The target is a bacterial DUF4440 domain-containing protein.

Target sequence: MTLPNWPTSAPEDEILALSLAKFGWKTSGDIDCVEELFDDELHFVHITGHVSSKREWIDELRSGRFVYETIEPKGASVAMKDGEAVLTGRAVFTVRMGEHRGVYRLQFTETYVWKGGAWKLRELLTSTY

Starting nanobody, numbered sequentially along the chain: EVQLVESGGGLVQPGRSLTLSCAASGFTVSNYVMGWYRQAPGKQRELVAMIPPTVPLYIDSVRGRFTISRDNAKNSIYLQMNSLRPEDTALYYCARFDVKKGGIVNADYWGQGTQVTVSS

A model of the two together, with the target as the first chain:
């Protein structure tokens, strides 16, 4: 007797997969997919404390002023809270900003909201660790 | 037709190693987020590791002991399991995550699983 097919993944695992796919889109330059994932009211807090809107950050990526070269995940966990999904994780980011290339160990919190039949990234908080 | 076929399970003593394989057909593994899951008797299914097109992610309990990898020429993913412990005893499954535009994501295909038993 074979085991039955597993029905669906847990929402937490789906968010993990989505976040990992987002890292892939960022590093491959698939900015259309990144833009589609972002909620229109995105609140992105950078390690400097600067806050970017969706439009501002997508413009930075499309212009090439900011480039994700590699993202190496080090761990993540997801909690479902009040219909939202909150992913907390760590990764090593290698990025280029103009002529500056930097390697950053970042801790991040990604808040996803369910809108129109899909998860949208509404808030991204980052700090060093 | 999309198929995922796991193999490589078996009975081993604690501290030994096993390599699990997941052969995929009907799609190209390098275009998807793939994962290994396990389910021990009486427990809920849990994610072990994920491999996107880029760099993999592991759960804390297996980090440093398990390695997920991909061989694009064989359209397969692998789970190298080192330093096995009795609590790693489980049925191990390969899964594909279909991550669609706009934040739609499903684990939409699963293999039948391969049994790993770690017992002295």
């Amino acid at each position: 007797m074979t085991l039955p097919n597993w029905p669906t993944s847990a929402p937490e695992d789906e968010i993990l997969a989505l976040s990992l796919a987002k890292f892939g889109w960022k590093t491959s330059g698939d900015i259309d997919c990144v833009e589609e994932l972002f909620d229109d009211e995105l609140h992105f807090v950078h390690i400097t404390g600067h806050v970017s809107s969706k439009r501002e950050w997508i413009d930075e990526l499309r212009s090439g002023r900011f480039v994700y070269e590699t993202i190496e995940p080090k761990g993540a966990s997801v909690a479902m809270k009040d219909g939202e999904a909150v992913l907390t994780g760590r990764a090593v980011f290698t990025v280029r900003m103009g002529e500056h290339r930097g390697v950053y160990r970042l801790q991040f919190t990604e808040t996803y909201v369910w809108k129109g039949g899909a998860w949208k990234l509404r808030e991204l908080l980052t700090s060093t660790y | 037709e999309v198929q995922l076929v796991e193999s490589g399970g078996g009975l081993v003593q604690p501290g030994r190693s096993l390599t699990l394989s997941c052969a995929a057909s009907g799609f190209t593994v390098s275009n998807y987020v793939m994962g290994w899951y396990r389910q021990a008797p009486g427990k809920q299914r849990e994610l072990v590791a994920m491999i996107p097109p880029t760099v993999p992610l592991y759960i804390d309990s297996v980090r440093g002991r398990f390695t997920i990898s991909r061989d694009n020429a064989k359209n397969s993913i692998y789970l190298q399991m080192n330093s096995l412990r009795p609590e790693d005893t489980a049925l191990y499954y390969c899964a594909r995550f279909d991550v669609k535009k706009g934040g739609i994501v499903n684990a939409d295909y699963w293999g039948q699983g391969t049994q790993v038993t770690v017992s002295s």

All structures and binding effects here are computed, not measured in a lab.

## Mutant 1: position 105

Changing valine 105 to asparagine in CDR3 appears very detrimental to predicted binding. The valine rests against the target's Glu14, whereas the mutant cannot be placed reliably on the target. A polar amide may be a poor partner for the carbon stem of that glutamate.

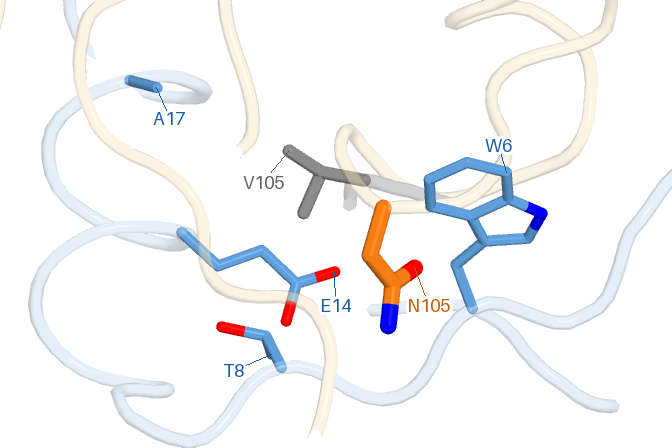
Valine 105 to asparagine, with the old side chain gray, the new one orange, and target residues Trp6, Thr8, Glu14 and Ala17 blue. Throughout, dashed lines are the polar contacts of just the one model drawn; the text goes by what most predictions agree on, which may be fewer bonds.

## Mutant 2: position 50

The binder is altered in CDR2, methionine 50 to alanine, and its modelled grip loosens greatly. Methionine lies across Asp13, Leu16, Ala17 and Leu20 on a target helix. With alanine no dependable complex emerges, probably because a methyl group cannot cover this largely hydrophobic surface.

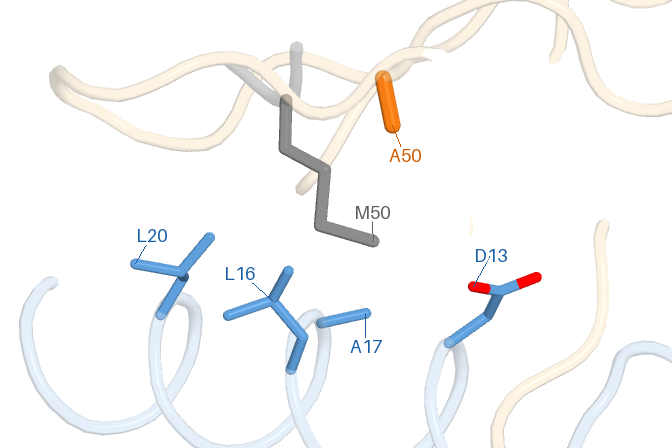
Methionine 50 to alanine, beside target Asp13, Leu16, Ala17 and Leu20.

## Mutant 3: position 55

As a result of changing valine 55 to leucine in CDR2, predicted affinity increases, making this the running best. Valine touches the target's Glu72 and Pro73. Leucine keeps only Glu72, and binder Ala107 loses its contact with target Ser9, so the contacts don't explain the gain.

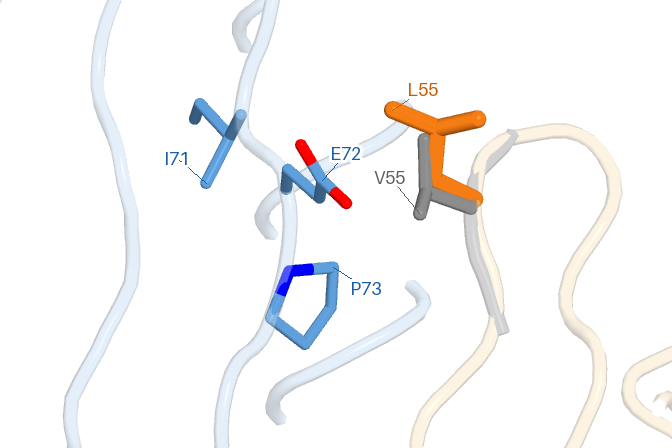
Valine 55 to leucine, beside target Ile71, Glu72 and Pro73.

## Mutant 4: position 53

Changing proline 53 to lysine in CDR2 appears beneficial to predicted binding, and it joins Leu55 in the running best. Neither residue touches the target consistently. The effect may be indirect, perhaps because removing the proline ring lets the loop relax.

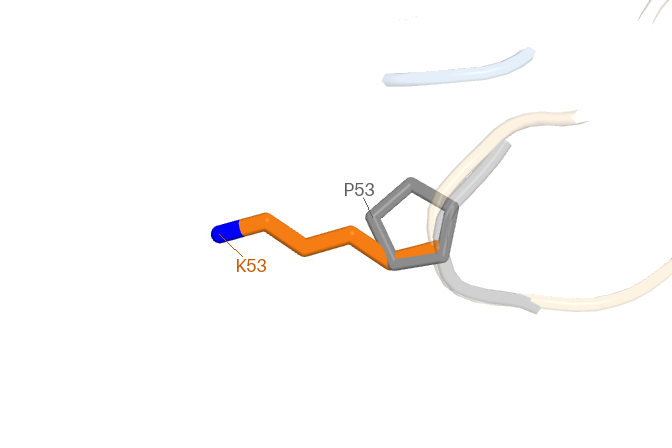
Proline 53 to lysine, with no target residue near enough to draw.

## Mutant 5: position 106

CDR3 is altered by changing asparagine 106 to glycine, and the predicted hold becomes far weaker. The asparagine only grazes the target's Glu14, yet the mutant has no convincing bound arrangement. So slight a contact hardly explains that; glycine may make this version of the loop too flexible.

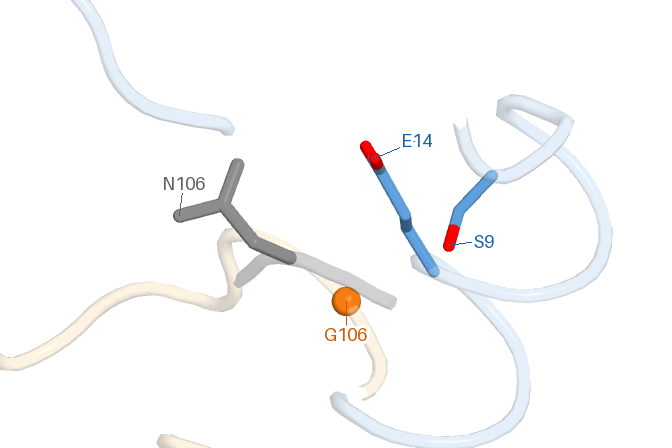
Asparagine 106 to glycine, near target Ser9 and Glu14.

## Mutant 6: positions 50, 52 and 106

With methionine 50 to alanine, proline 52 to alanine and asparagine 106 to glycine together, computed affinity decreases sharply. Position 50 gives up the target's Leu16 and Ala17 and only skims Leu20. Ala52 keeps the proline's contact with that leucine, while Gly106 brushes target Ser9 and Glu14.

Other contacts shift, including binder Leu55 moving from target Glu72 to Phe23. The replacements at 50 and 106 were each damaging alone, so this says little about Ala52.

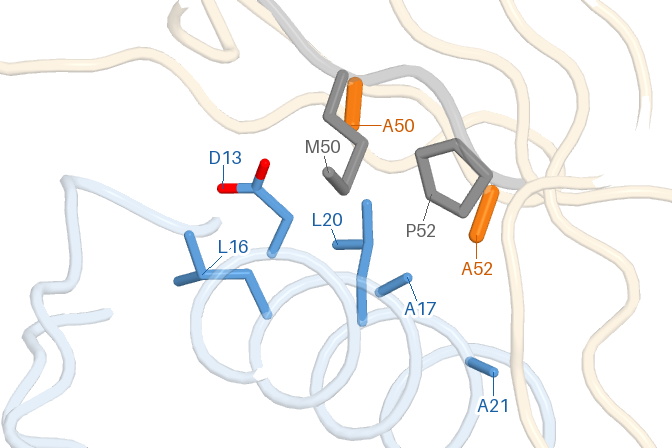
Methionine 50 to alanine and proline 52 to alanine, with target Leu16, Ala17 and Leu20.

## Mutant 7: position 105

Changing valine 105 to tyrosine appears highly unfavorable for modelled binding. The valine's contact with target Glu14 gives way to a complex too uncertain to interpret. The bulky, hydroxyl-tipped ring may not fit with the surrounding loop as it stands.

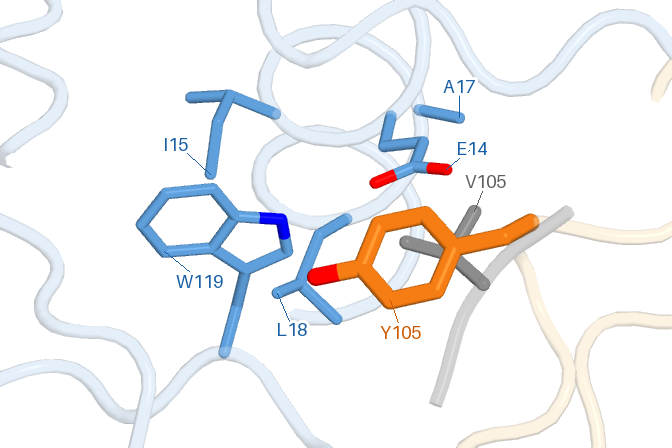
Valine 105 to tyrosine, near target Glu14, Leu18 and Trp119.

## Mutant 8: position 55

The replacement is leucine 55 to aspartate, and the binder's expected grip is much looser for it. Aspartate still touches the target's Glu72, but now sets one negative charge beside another. Repulsion is the likely cost, though binder Phe97 also loses target Glu14.

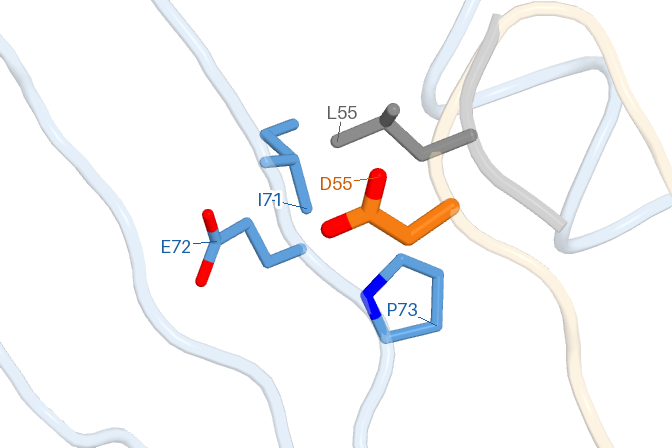
Leucine 55 to aspartate, beside target Ile71, Glu72 and Pro73.

## Mutant 9: positions 54, 97 and 101

After changing threonine 54 to tyrosine, phenylalanine 97 to tyrosine and lysine 101 to phenylalanine, predicted affinity falls steeply. In CDR2, Tyr54 firms up faint contacts with target Gly24 and Thr27. In CDR3, Tyr97 keeps target Ala17 but loses Asp13 and Glu14, while Phe101 adds target Asp32 to Cys33 and Glu36.

Removing a positive charge from that acidic patch could be costly, but the replacements can't be separated here.

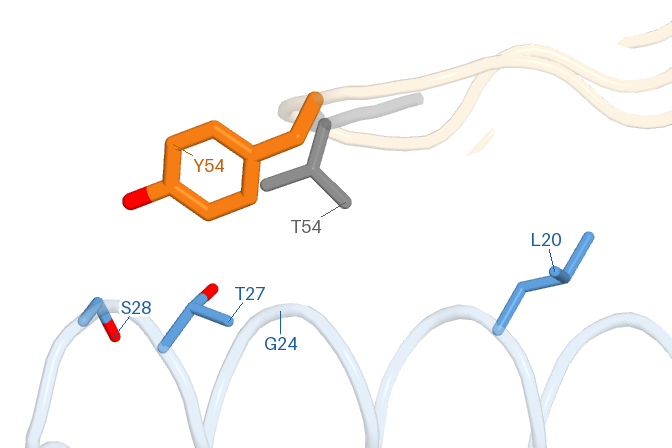
Threonine 54 to tyrosine, with target Leu20, Gly24, Thr27 and Ser28.

## Mutant 10: position 102

Changing glycine 102 to leucine in CDR3 appears severely detrimental to computed binding. Glycine sits lightly against the target's Glu36, Ala118, Trp119 and Lys120, and the mutant finds no trustworthy placement. There may be no room for a side chain, or the turn may need backbone angles that favor glycine.

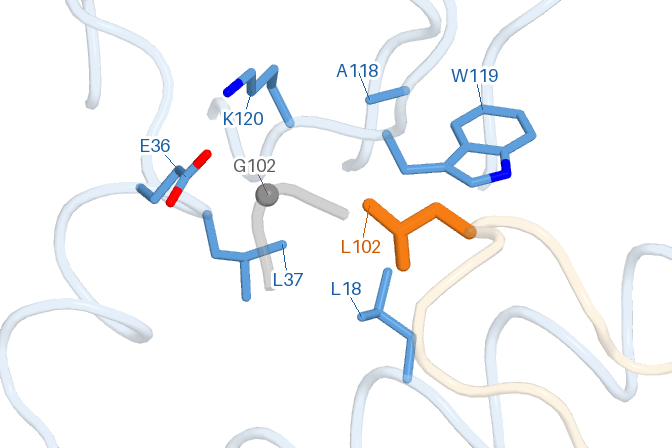
Glycine 102 to leucine, overlaid on the earlier design's pose, with target Glu36, Ala118, Trp119 and Lys120.

## Mutant 11: position 100

The binder is altered by changing lysine 100 to tyrosine, which greatly loosens its predicted hold. This CDR3 lysine just brushes the target's Trp25, and tyrosine finds no lasting partner. Nearby, binder Lys101 loses target Cys33 and binder Phe97 loses target Glu14, although contacts form elsewhere. A shifted loop or the lost positive charge may be responsible.

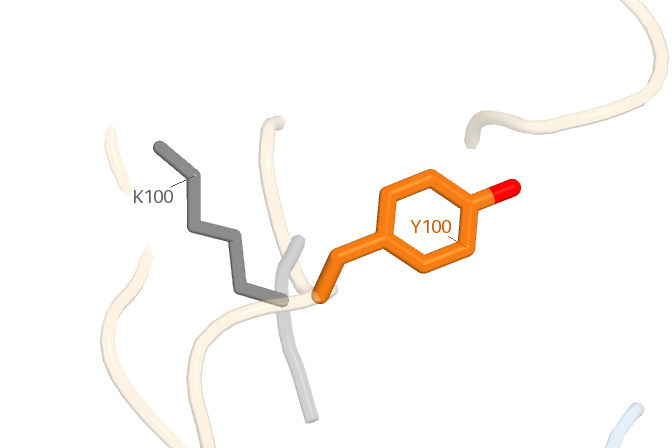
Lysine 100 to tyrosine, with no target residue close enough to show.

## Mutant 12: position 99

As a result of changing valine 99 to aspartate in CDR3, modelled affinity drops a long way. Valine nestles among the target's Ala17, Leu18, Ala21 and Trp25. The mutant docks differently, with the aspartate merely grazing target His50. Burying a carboxylate in the original hydrophobic site is presumably too expensive.

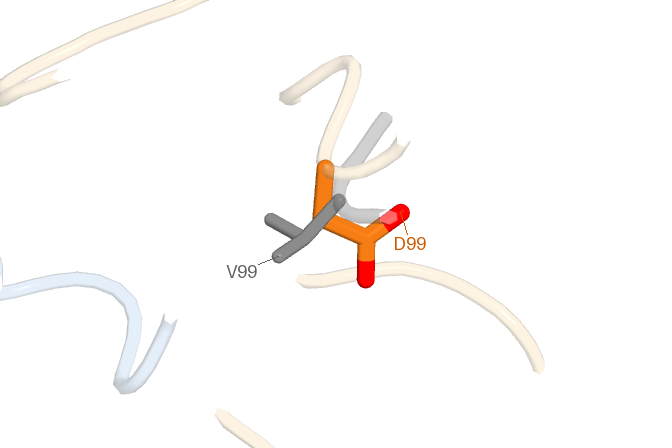
Valine 99 to aspartate, with the old binder overlaid on the new pose and no target residue near enough to draw.

## Mutant 13: positions 54, 56 and 105

Combining threonine 54 to glycine, proline 56 to threonine and valine 105 to phenylalanine appears very harmful to predicted binding. Beforehand, Thr54 lightly touches target Leu20, Gly24 and Thr27, Pro56 skims target Pro73, and Val105 leans on target Glu14. Afterwards there is no reliable complex to inspect. A floppier CDR2 and a crowded CDR3 are both plausible causes.

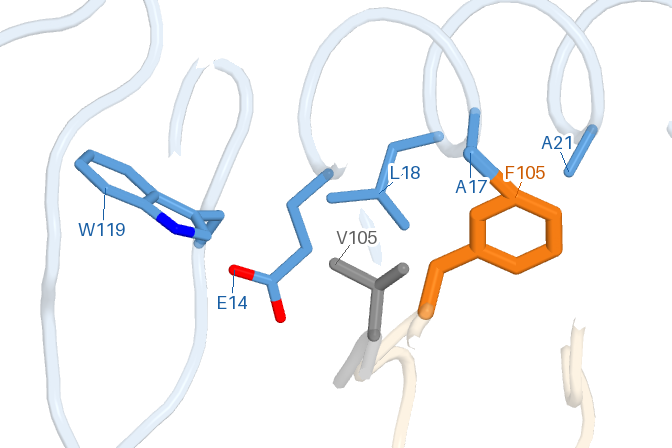
Valine 105 to phenylalanine, near target Glu14, Leu18 and Trp119.

## Mutant 14: positions 55, 97 and 101

The replacements are leucine 55 to tyrosine, phenylalanine 97 to arginine and lysine 101 to tryptophan. The computed grip is thereby much weakened. On the target, the leucine meets Glu72, the phenylalanine covers Asp13, Glu14 and Ala17, and the lysine reaches Cys33 and Glu36. The mutant's position is unresolved, so the effects of added bulk and relocated charge can't be told apart.

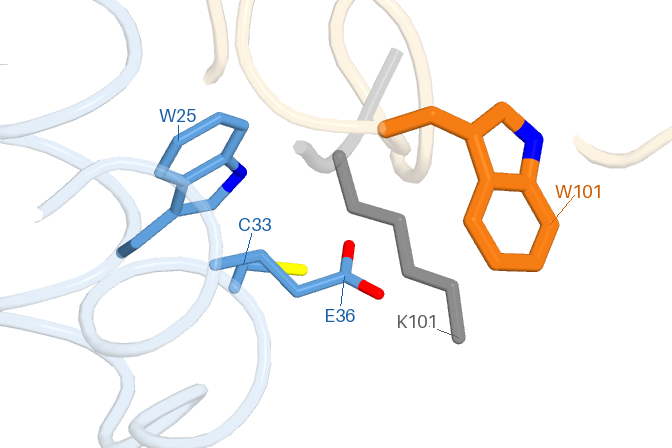
Lysine 101 to tryptophan, beside target Trp25, Cys33 and Glu36.

## Mutant 15: position 55

On changing leucine 55 to glycine, expected affinity decreases heavily. Contact with the target's Glu72 disappears, leaving a faint touch on Pro73, and binder Phe97 loses target Glu14. Together with the aspartate result, this suggests that position 55 needs some nonpolar bulk.

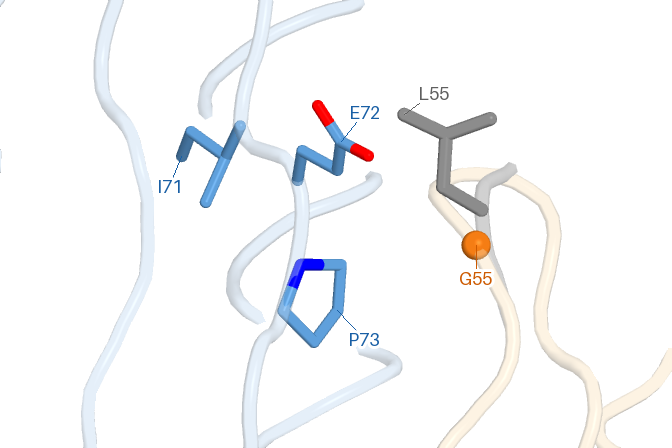
Leucine 55 to glycine, beside target Ile71, Glu72 and Pro73.

## Mutant 16: positions 52, 55 and 107

Combining proline 52 to alanine, leucine 55 to isoleucine and alanine 107 to arginine appears beneficial to predicted binding, and all three enter the running best. Ala52 retains target Leu20. Ile55 trades target Glu72 for Leu20, Phe23 and Pro73, a more natural setting for a branched hydrocarbon, and binder Lys53 now reaches target Gly24.

In CDR3, a backbone hydrogen bond from Ala107 to target Glu14 gives way to a salt bridge between Arg107 and target Asp13. Both the hydrophobic fit and the charge pair may help, but neither is tested alone.

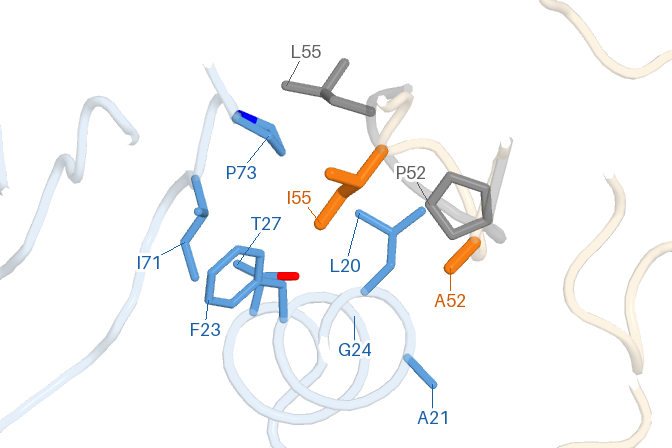
Leucine 55 to isoleucine and proline 52 to alanine, with target Leu20, Phe23, Gly24 and Pro73.

## Mutant 17: position 97

The binder is altered by changing phenylalanine 97 to tyrosine. Its modelled grip stays about as it was, and the running best keeps phenylalanine. Tyrosine retains target Asp13 and Ala17 and adds Glu14, while binder Met50 loses target Leu20. Either ring seems acceptable in this background.

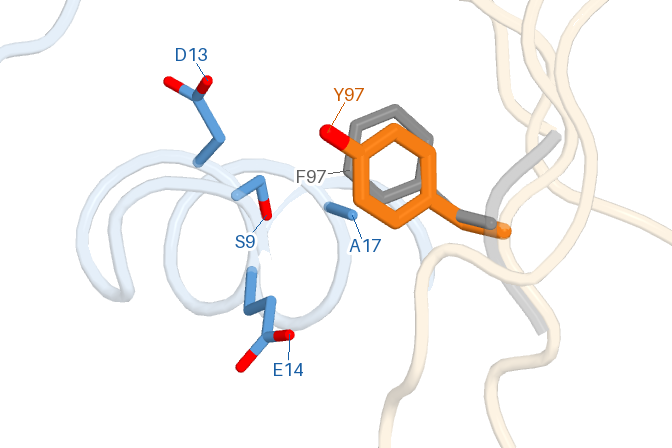
Phenylalanine 97 to tyrosine, with target Ser9, Asp13, Glu14 and Ala17.

## Mutant 18: positions 104, 105 and 106

With isoleucine 104 to glycine, valine 105 to phenylalanine and asparagine 106 to glycine, predicted affinity roughly holds, and the running best is unchanged. Phe105 extends from target Glu14 to Leu18 and Trp119. Against that, Gly104 only grazes target Ala118, where isoleucine sat firmly, and Gly106 has no stable partner. Binder Val99 also loses target Ala21, and binder Asp108 approaches the like-charged target Glu14.

Phe105 and Gly106 both featured in much poorer mutants earlier, so context matters. The flanking glycines may make room for the ring, or the replacements from mutant 16 may cushion the change.

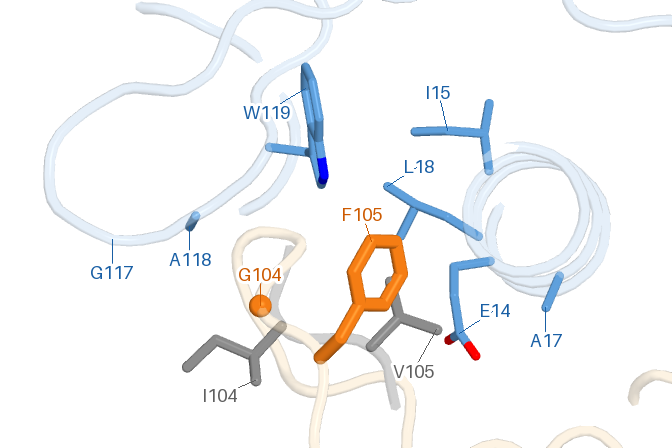
Valine 105 to phenylalanine and isoleucine 104 to glycine, with target Glu14, Leu18, Ala118 and Trp119.

## The overall best and what the target favors

Mutant 16 is the overall best, with a confidently modelled interface and far better predicted binding than the start. It differs from the start by Ala52, Lys53, Ile55 and Arg107.

Final sequence: EVQLVESGGGLVQPGRSLTLSCAASGFTVSNYVMGWYRQAPGKQRELVAMIAKTIPLYIDSVRGRFTISRDNAKNSIYLQMNSLRPEDTALYYCARFDVKKGGIVNRDYWGQGTQVTVSS

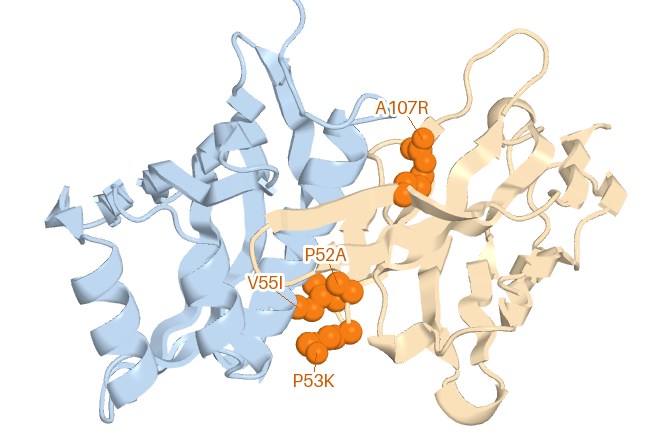
The final complex, with the target pale blue, the binder pale orange and side chains that differ from the start as orange spheres.

The predictions favor nonpolar cover for the target's helical face from Leu16 to Trp25. On the binder, that means a long methionine at 50, a compact valine at 99 and phenylalanine or tyrosine at 97, supported by Val33, Ala52 and Leu57. Position 55 does best with leucine or isoleucine, and lysine is preferred to proline at 53.

Around that core, the best design meets acidic residues with positive or hydrogen-bonding groups: binder Arg107 and Tyr37 engage target Asp13, and binder Lys101 lies against target Glu36. Binder Arg63 and Gly103 hydrogen-bond to the target backbone at Lys74 and Trp119, respectively.

The predictions argue against aspartate at binder positions 55 or 99, against trimming away the side chain at 50 or 55, and against tyrosine at 100 or leucine at 102. Val105 and Asn106 are safest left alone, since replacements there are tolerated only in one combination.